# Mutating a nanobody against an ArsR family regulator

The target is an ArsR family transcriptional regulator from *Acidipropionibacterium acidipropionici*.

Target sequence: MSDAKGTPSDDDLVFKALASPVRRQILDLLKESPRTTGEVCAKVQGLDRTTVLQHLRVLERAGIVNGDKVGRQRRLTLAPLPIKRIYDRWIGDYARAAVDLLESLGQ

Starting nanobody, numbered sequentially along the chain: QVQLQESGGGLVQAGGSLRLSCAASGSISSDNDMTWYRQAPGKQREWVATMFSDGITEYASSVEGRFTLSRDNAKNTVYLQMNSLKPEDTAVYYCNLLQGGRQYWGQGTQVTVSS

Structure prediction before any mutation:
């Protein structure tokens, strides 16, 4: 039961993960390309390495970043499916309601 | 509920070697990252090396090739083998465990490298 996707606790992990400017910056970097941990740390200024790692683990727990061993380095990649599920469940429906309102006004 | 104990520091001549240990006790999971930092008097704390849960290691450029991480999972201990030591390596060395979204710190062990 705790493994079910789309449960309130799974959504909460994704919302928590997205509720940080630093974590959104990391996601944008990974959207551009896969990166090593060191590359992410170099681009996220003002935080020590362990604090950046703490952010990365929050993203990994939410399932929106994957970390894999590639040779001698840990490669980080964006896993966007949980974000799409948040969009579908919590954002797209509300945007559809706004579109429906505009269409009703044009009728 | 997690405790870290550094050991293995001491006084050593330049060119010598030391092996630091960071032993973790308490509620330890296999999904943790262990990081060494060091801080010399009057300087900011400096990242040294990280051992990730999947066994990947990363090193600061100032120590790469001279320092090596290893782990004994049965003892929940990470080792930092420090070779070809320089006076610039003199510092208090701290270990950090990142587990379950929390950071845990040891009290530090002094390393002094004499010329």
């Amino acid at each position: 039961m705790s493994d079910a996707k789309g449960t309130p606790s799974d959504d909460d992990l994704v919302f928590k993960a997205l509720a940080s400017p630093v974590r959104r910056q990391i996601l944008d970097l990974l959207k551009e390309s896969p990166r090593t941990t060191g590359e992410v740390c170099a681009k996220v200024q003002g935080l020590d390495r362990t604090t950046v790692l703490q952010h990365l683990r929050v993203l990994e727990r939410a399932g929106i970043v994957n970390g894999d061993k590639v040779g001698r380095q840990r490669r980080l990649t964006l896993a966007p499916l949980p974000i799409k599920r948040i969009y579908d469940r919590w954002i797209g429906d509300y945007a559809r309601a706004a579109v429906d309102l505009l269409e009703s006004l044009g009728q | 509920q997690v405790q870290l104990q550094e050991s293995g520091g001491g006084l050593v001549q330049a060119g010598g070697s030391l092996r630091l240990s960071c032993a973790a006790s308490g509620s330890i999971s296999s999904d943790n990252d262990m990081t060494w930092y060091r801080q010399a008097p009057g300087k900011q704390r400096e990242w040294v090396a990280t051992m990730f849960s999947d066994g990947i290691t990363e090193y600061a450029s100032s120590v790469e090739g001279r320092f090596t991480l290893s782990r004994d999972n049965a003892k929940n201990t990470v080792y930092l083998q420090m070779n070809s030591l320089k006076p610039e390596d003199t510092a208090v060395y701290y270990c950090n465990l990142l587990q379950g979204g929390r950071q845990y710190w040891g009290q530090g062990t002094q390393v002094t490298v004499s010329s």

All structures and binding changes described here are computed predictions, not laboratory measurements.

## Step 1: F52→Q + L98→H

Given F52→Q + L98→H, the variant is expected to fall far short of the baseline, here the starting nanobody, in binding the target. Originally, binder F52 in CDR2 rests against target L53 and R74, while binder L98 in CDR3 lies against target L53 and Q54. The variant cannot be placed reliably on the target. Polar side chains probably cover the nonpolar L53 poorly, although this pair does not reveal which mutation does the damage.

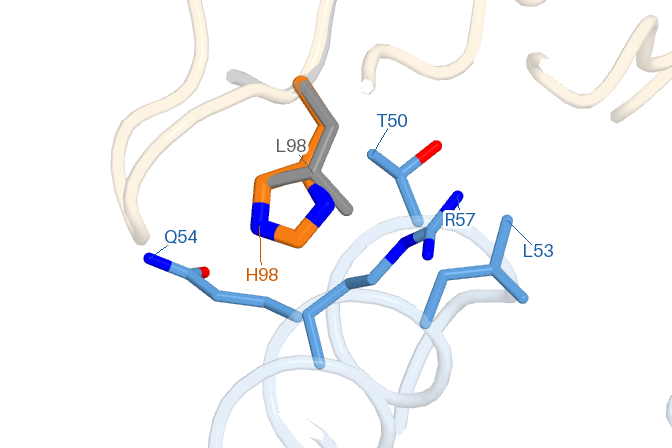
L98→H, laid onto the earlier design's pose, with the old side chain gray, the new one orange, and target T50, L53, Q54 and R57 blue. Only one of the repeated predictions is pictured each time, with dashes for its possible hydrogen bonds; the text counts only contacts that most of the models share.

## Step 2: L98→Q

With L98→Q, the binder's hold on the target is predicted to loosen sharply. Glutamine is close to leucine in size, but it brings a polar amide to a position that meets the target helix at L53 and Q54. No dependable complex emerges. A likely reason is that burying an amide costs hydrogen bonds to water, which target L53 cannot replace.

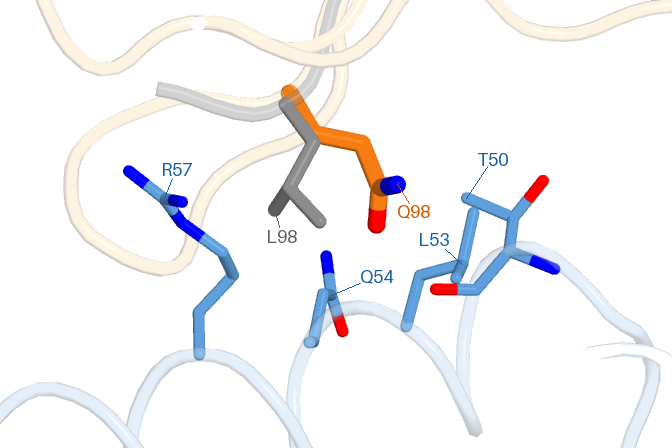
L98→Q beside target T50, L53, Q54 and R57.

## Step 3: L98→P

Next to the baseline, the L98→P variant is predicted to bind about equally well. Proline keeps the contact with target Q54 and touches target T50 in place of L53. Nearby, the backbone hydrogen bond to target Q54 passes from binder G101 to R102, binder N96 gains a hydrogen bond to target T50, and binder D31 trades its salt bridge with target R57 for a backbone hydrogen bond. These exchanges appear to balance, and L98 stays.

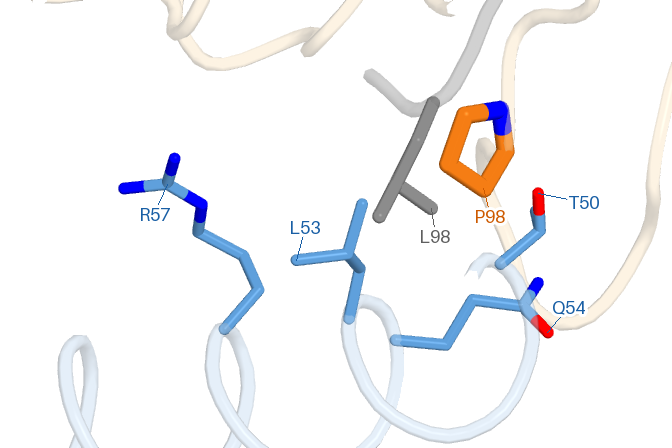
L98→P beside target T50, L53, Q54 and R57.

## Step 4: I56→V + G100→E

Our model estimates that I56→V + G100→E boosts binding. In CDR2, valine keeps isoleucine's contacts with target strand residues K69 and R74 and adds Q73, so the shorter branched side chain may fit this surface more closely. Binder position 100, in CDR3, makes no consistent target contact as either glycine or glutamate. The contacts point toward valine, but this step cannot separate the mutations. Both enter the baseline.

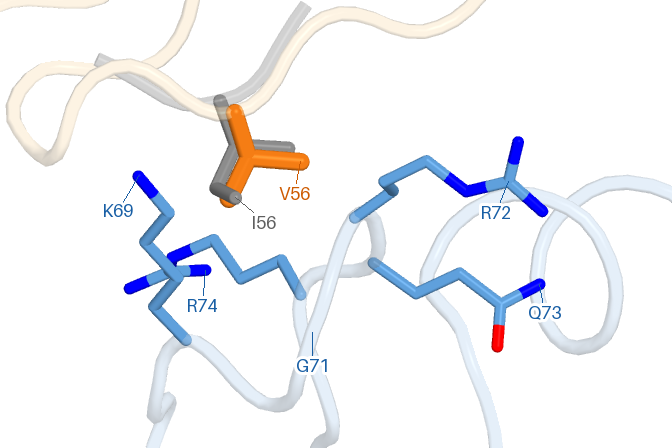
I56→V with target K69, G71, R72, Q73 and R74.

## Step 5: L98→V

For the binder carrying L98→V, the predicted association is strongly disfavored relative to the baseline. The variant's position on the target is unresolved. Valine is nonpolar, but it is shorter than leucine and branches next to the backbone, so it may fail to reach target L53. Proline is also small, yet its ring may permit a compensating adjustment of the loop that valine does not.

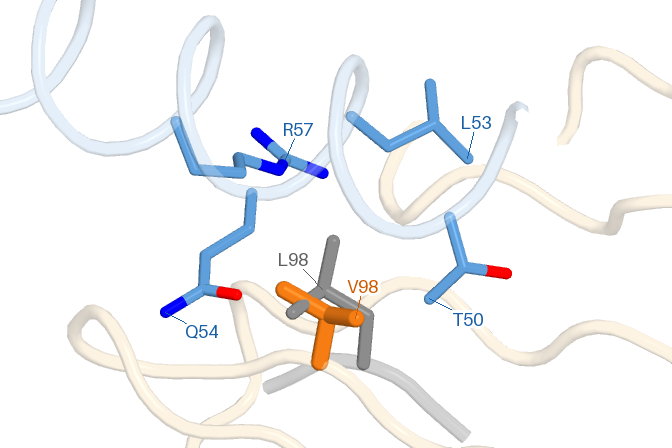
L98→V near target T50, L53, Q54 and R57.

## Step 6: D33→F

Given D33→F, the variant is expected to bind far more weakly than the baseline. Binder D33, in CDR1, forms a salt bridge with R57 on the target helix. Phenylalanine removes the negative charge and adds a bulky ring, and no convincing binding arrangement is found. Either the lost charge pairing or crowding could be responsible.

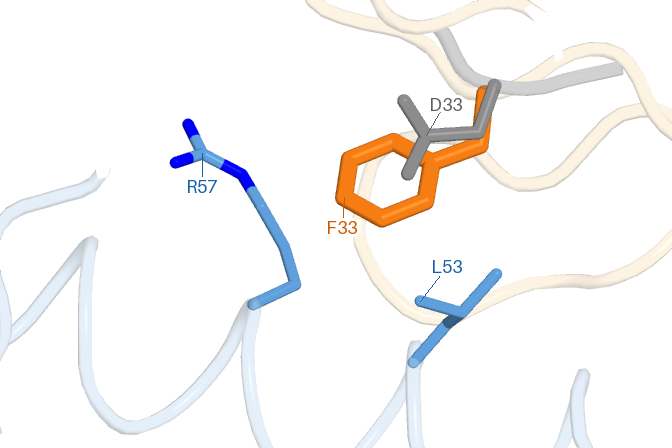
D33→F with target L53 and R57.

## Step 7: T50→I + R102→E

With T50→I + R102→E, the binder's modelled hold loosens greatly. The binder's own T50, in CDR2, only grazes target R49 and L53, and binder R102 in CDR3 only brushes target Q54. The variant has no trustworthy placement, and such light contacts do not explain so large a loss. Neither mutation can be blamed individually.

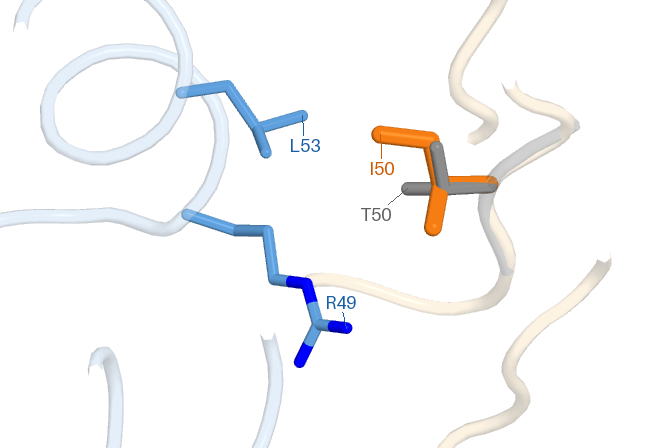
Binder T50→I, laid onto the earlier design's pose, near target R49 and L53.

## Step 8: V56→A

Next to the baseline, the V56→A variant is predicted to bind much worse. Binder V56 nestles against target K69, Q73 and R74, whose side chains offer hydrocarbon stems below their polar tips. With alanine, the geometry of the complex becomes uncertain. A lone methyl group is probably too small for a space that isoleucine can occupy and valine appears to suit.

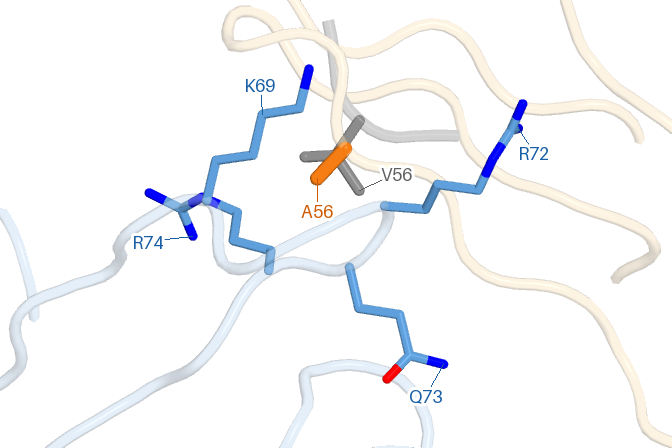
V56→A with target K69, R72, Q73 and R74.

## Step 9: F52→Y

Our model estimates that F52→Y greatly diminishes binding. In the current baseline, the ring of binder F52 sits among target T37, L53 and R74. Tyrosine adds only a hydroxyl group, yet the variant no longer settles into a credible complex. The site may lack either room or a hydrogen bond partner for that group, which would make even this conservative mutation costly.

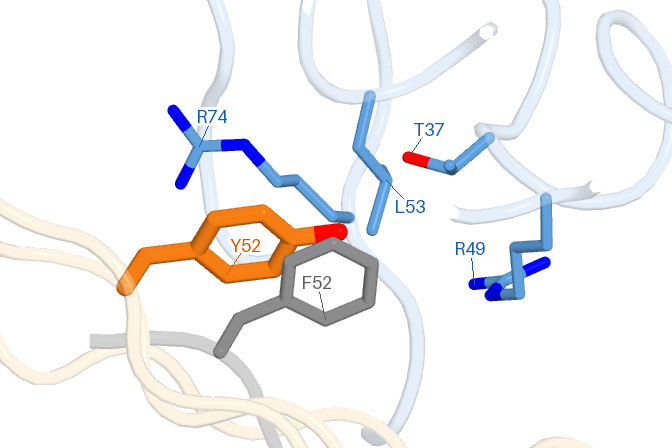
F52→Y among target T37, R49, L53 and R74.

## Step 10: F52→H + D54→K

For the binder carrying F52→H + D54→K, the computed association is heavily disfavored relative to the baseline. Histidine puts a smaller, polar ring where phenylalanine meets target T37, L53 and R74. Lysine reverses the charge of binder D54, the CDR2 salt bridge partner of target R74. The new contacts cannot be established, but poorer packing and charge repulsion could both contribute.

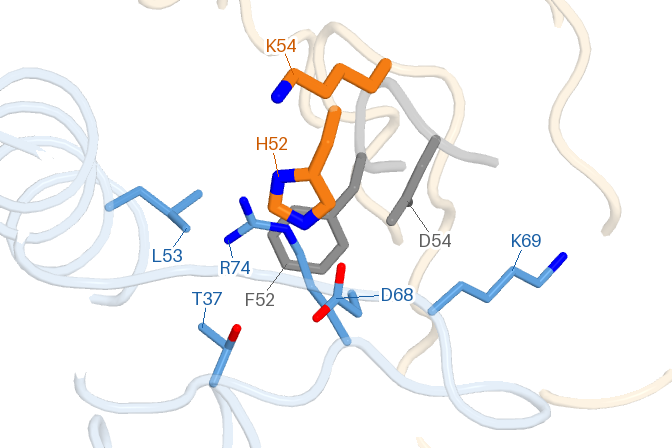
F52→H + D54→K with target T37, L53, D68, K69 and R74.

## Step 11: D31→N + R102→L

Given D31→N + R102→L, the variant is expected to roughly equal the baseline in binding. In CDR1, neutral N31 gives up the salt bridge to target R57 and makes no lasting contact in its place. Binder L102 skims target Q54, just as arginine does. Unless the mutations offset each other, the D31 charge is dispensable, perhaps because binder D33 also pairs with R57. Neither mutation is kept.

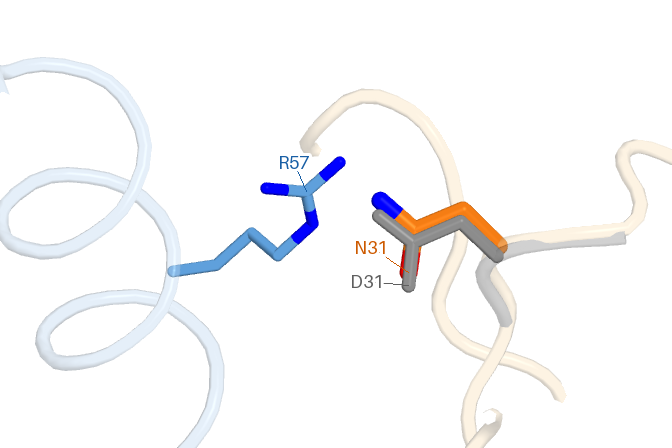
D31→N near target R57.

## Step 12: N96→D + R102→N

With N96→D + R102→N, the binder's hold is predicted to weaken severely. Binder N96, in CDR3, lies against target T50, whereas binder R102 hardly meets target Q54. The variant yields no reliable bound structure. Aspartate has nearly the shape of asparagine, so burying an unpaired charge is a plausible cause, though a contribution from R102→N cannot be excluded.

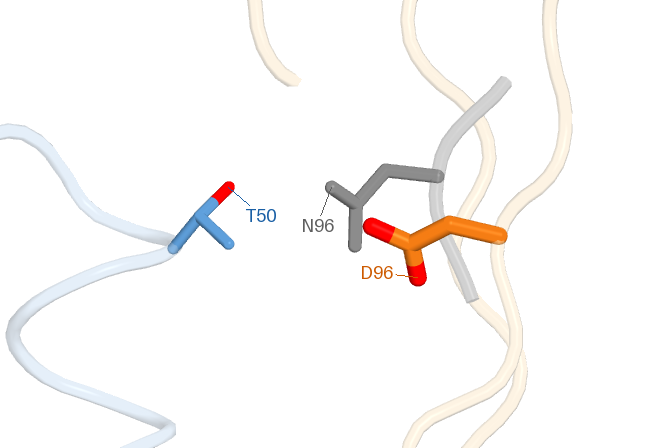
N96→D beside target T50.

## Step 13: F52→Y + V56→A

Next to the baseline, the F52→Y + V56→A variant is computed to bind far worse. Both CDR2 positions normally touch target R74, with F52 also covering target T37 and L53, and V56 covering target K69 and Q73. The variant's orientation is uncertain. Each mutation is already damaging alone in steps 8 and 9, and trimming position 56 does not appear to make room for tyrosine.

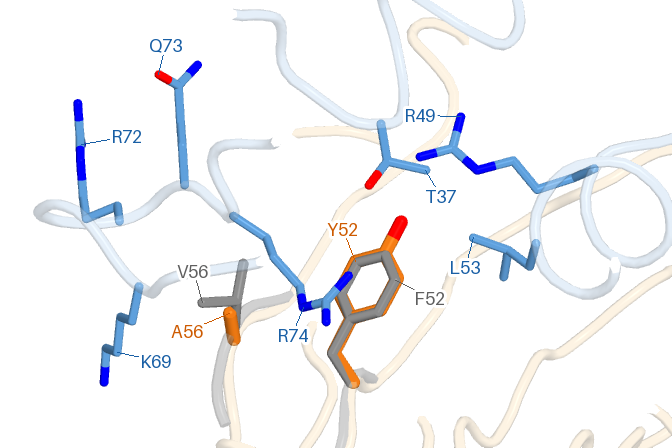
F52→Y + V56→A, laid onto the earlier design's pose, with target T37, R49, L53, K69, R72, Q73 and R74.

## Step 14: T35→L

Our model estimates that T35→L strengthens binding. This CDR1 position touches target T50 both before and after, but leucine offers a larger, wholly nonpolar surface that probably fills the gap better. Binder N96 also gains a hydrogen bond to target T50, while binder Q103 loses its own. The salt bridge from binder D31 to target R57 disappears, again suggesting that it is expendable. L35 joins the baseline.

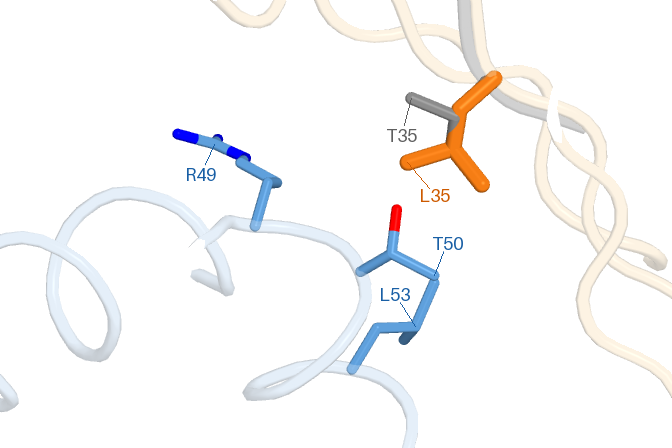
T35→L with target R49, T50 and L53.

## Step 15: E100→G

For the binder carrying E100→G, the predicted association is about on par with the baseline. Binder E100 makes only glancing contact with target R61, and glycine has no regular partner. Because this reversal undoes half of step 4 at little cost, it suggests that I56→V supplied that gain, although the binder now also carries L35. The baseline retains E100.

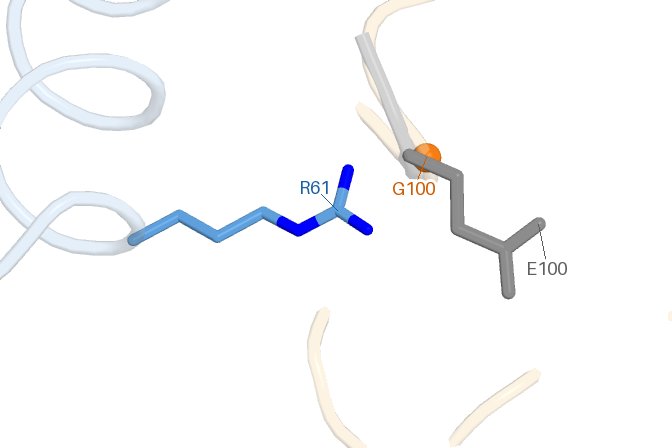
E100→G near target R61.

## Step 16: G101→T

Given G101→T, the variant is expected to bind about as well as the baseline. Threonine preserves this CDR3 position's backbone hydrogen bond to target Q54 and adds packing against target R57 and V58. Elsewhere, binder D31 re-engages target R57 and binder L98 reaches target T50, while binder V56 loses touch with target R74. There is evidently room for a side chain here, but added contacts need not bring a net benefit. Threonine is not adopted.

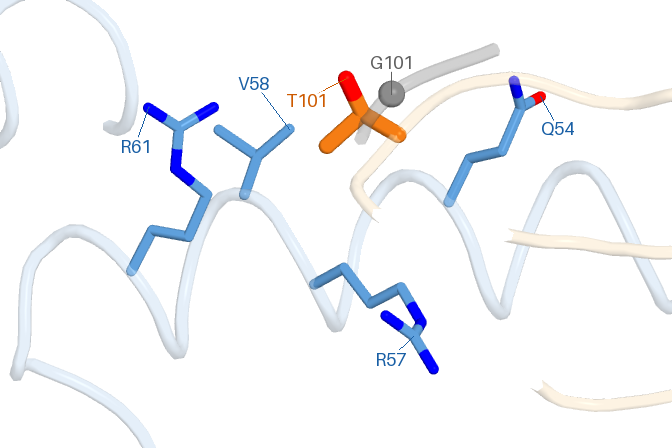
G101→T with target Q54, R57, V58 and R61.

## Step 17: G101→E

With G101→E, the binder's hold on the target is predicted to tighten. Glutamate keeps the backbone hydrogen bond to target Q54, lies against target V58, and forms salt bridges with target K16 and R61. Threonine also reaches V58 without a net gain, so the benefit probably comes from carrying a negative charge out to these basic helix residues. E101 enters the baseline.

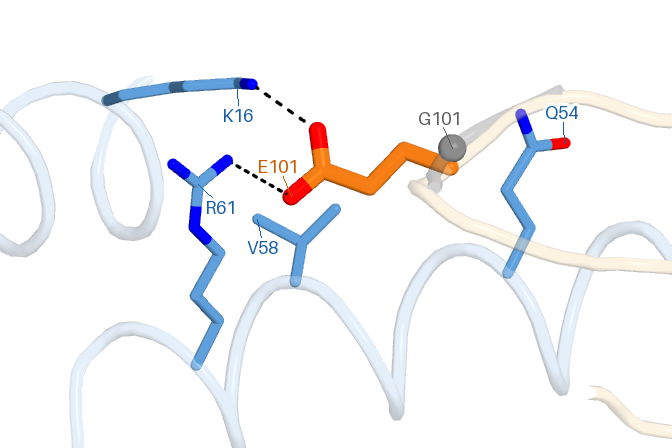
G101→E with target K16, Q54, V58 and R61.

## Step 18: T50→S + L98→T

Next to the baseline, the T50→S + L98→T variant is predicted to bind much worse. Binder S50 still brushes target R49, and binder T98 still meets target Q54, but both positions lose target L53. Binder D33 also loses L53, although binder L35 gains it, and binder N96 no longer touches or hydrogen bonds to target T50. Thinner coverage of this helix is a likely cause. That fits the results for glutamine and valine at position 98, but serine may share responsibility.

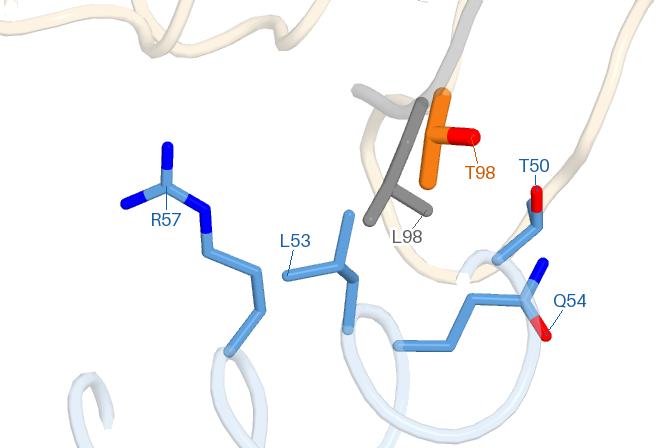
L98→T beside target T50, L53, Q54 and R57.

## Step 19: L98→P

Our model estimates that L98→P, now on the updated baseline, leaves binding about unchanged. Proline again exchanges target L53 for T50 while keeping Q54. Binder E100 and R102 gain backbone hydrogen bonds to target Q54, and binder Q103 leans against it. In return, binder L35 loses target T50, and binder E101 loses its backbone bond to Q54 and its contact with target V58. As in step 3, the loop seems to compensate, and L98 stays.

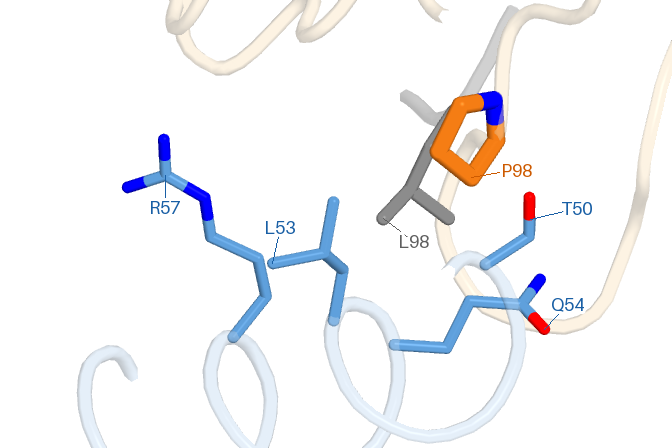
L98→P with target T50, L53, Q54 and R57.

## The resulting design

The best design overall is the baseline from step 17, carrying T35→L + I56→V + G100→E + G101→E. It is predicted to bind far better than the starting nanobody, with moderate confidence in the modelled interface.

Final sequence: QVQLQESGGGLVQAGGSLRLSCAASGSISSDNDMLWYRQAPGKQREWVATMFSDGVTEYASSVEGRFTLSRDNAKNTVYLQMNSLKPEDTAVYYCNLLQEERQYWGQGTQVTVSS

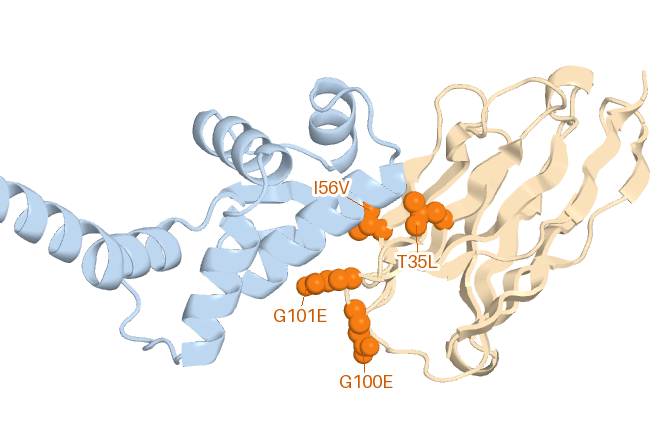
The whole final complex, with the target pale blue, the binder pale orange, and side chains that differ from the start as orange spheres.

## What this target wants from a binder

The predictions favor closely fitted nonpolar side chains against the target helix bearing T50, L53 and Q54, and against the strand residues K69, Q73 and R74. On the binder, this means leucine at 35, phenylalanine at 52, valine at 56 and leucine at 98, where proline is a comparable alternative.

Around this core, they favor acidic binder residues facing basic target residues: D33 with R57, D54 with R74, and E101 with K16 and R61. Binder N96 contributes a neutral hydrogen bond to target T50, although it and D54 are tested only in paired mutations. Binder Y37 and Q103 also meet target T50, binder W47 and E58 meet target R49, and binder S53 meets target R57, but no step tests their importance. Binder positions 31 and 100 appear more forgiving.

The predictions argue against glutamine or valine at binder position 98, alanine at 56, tyrosine at 52 and phenylalanine at 33. Less directly, they discourage a positive charge at 54 or a negative one at 96. They favor preserving the shape of the nonpolar core and adding negative charge where it can reach a positive partner on the target.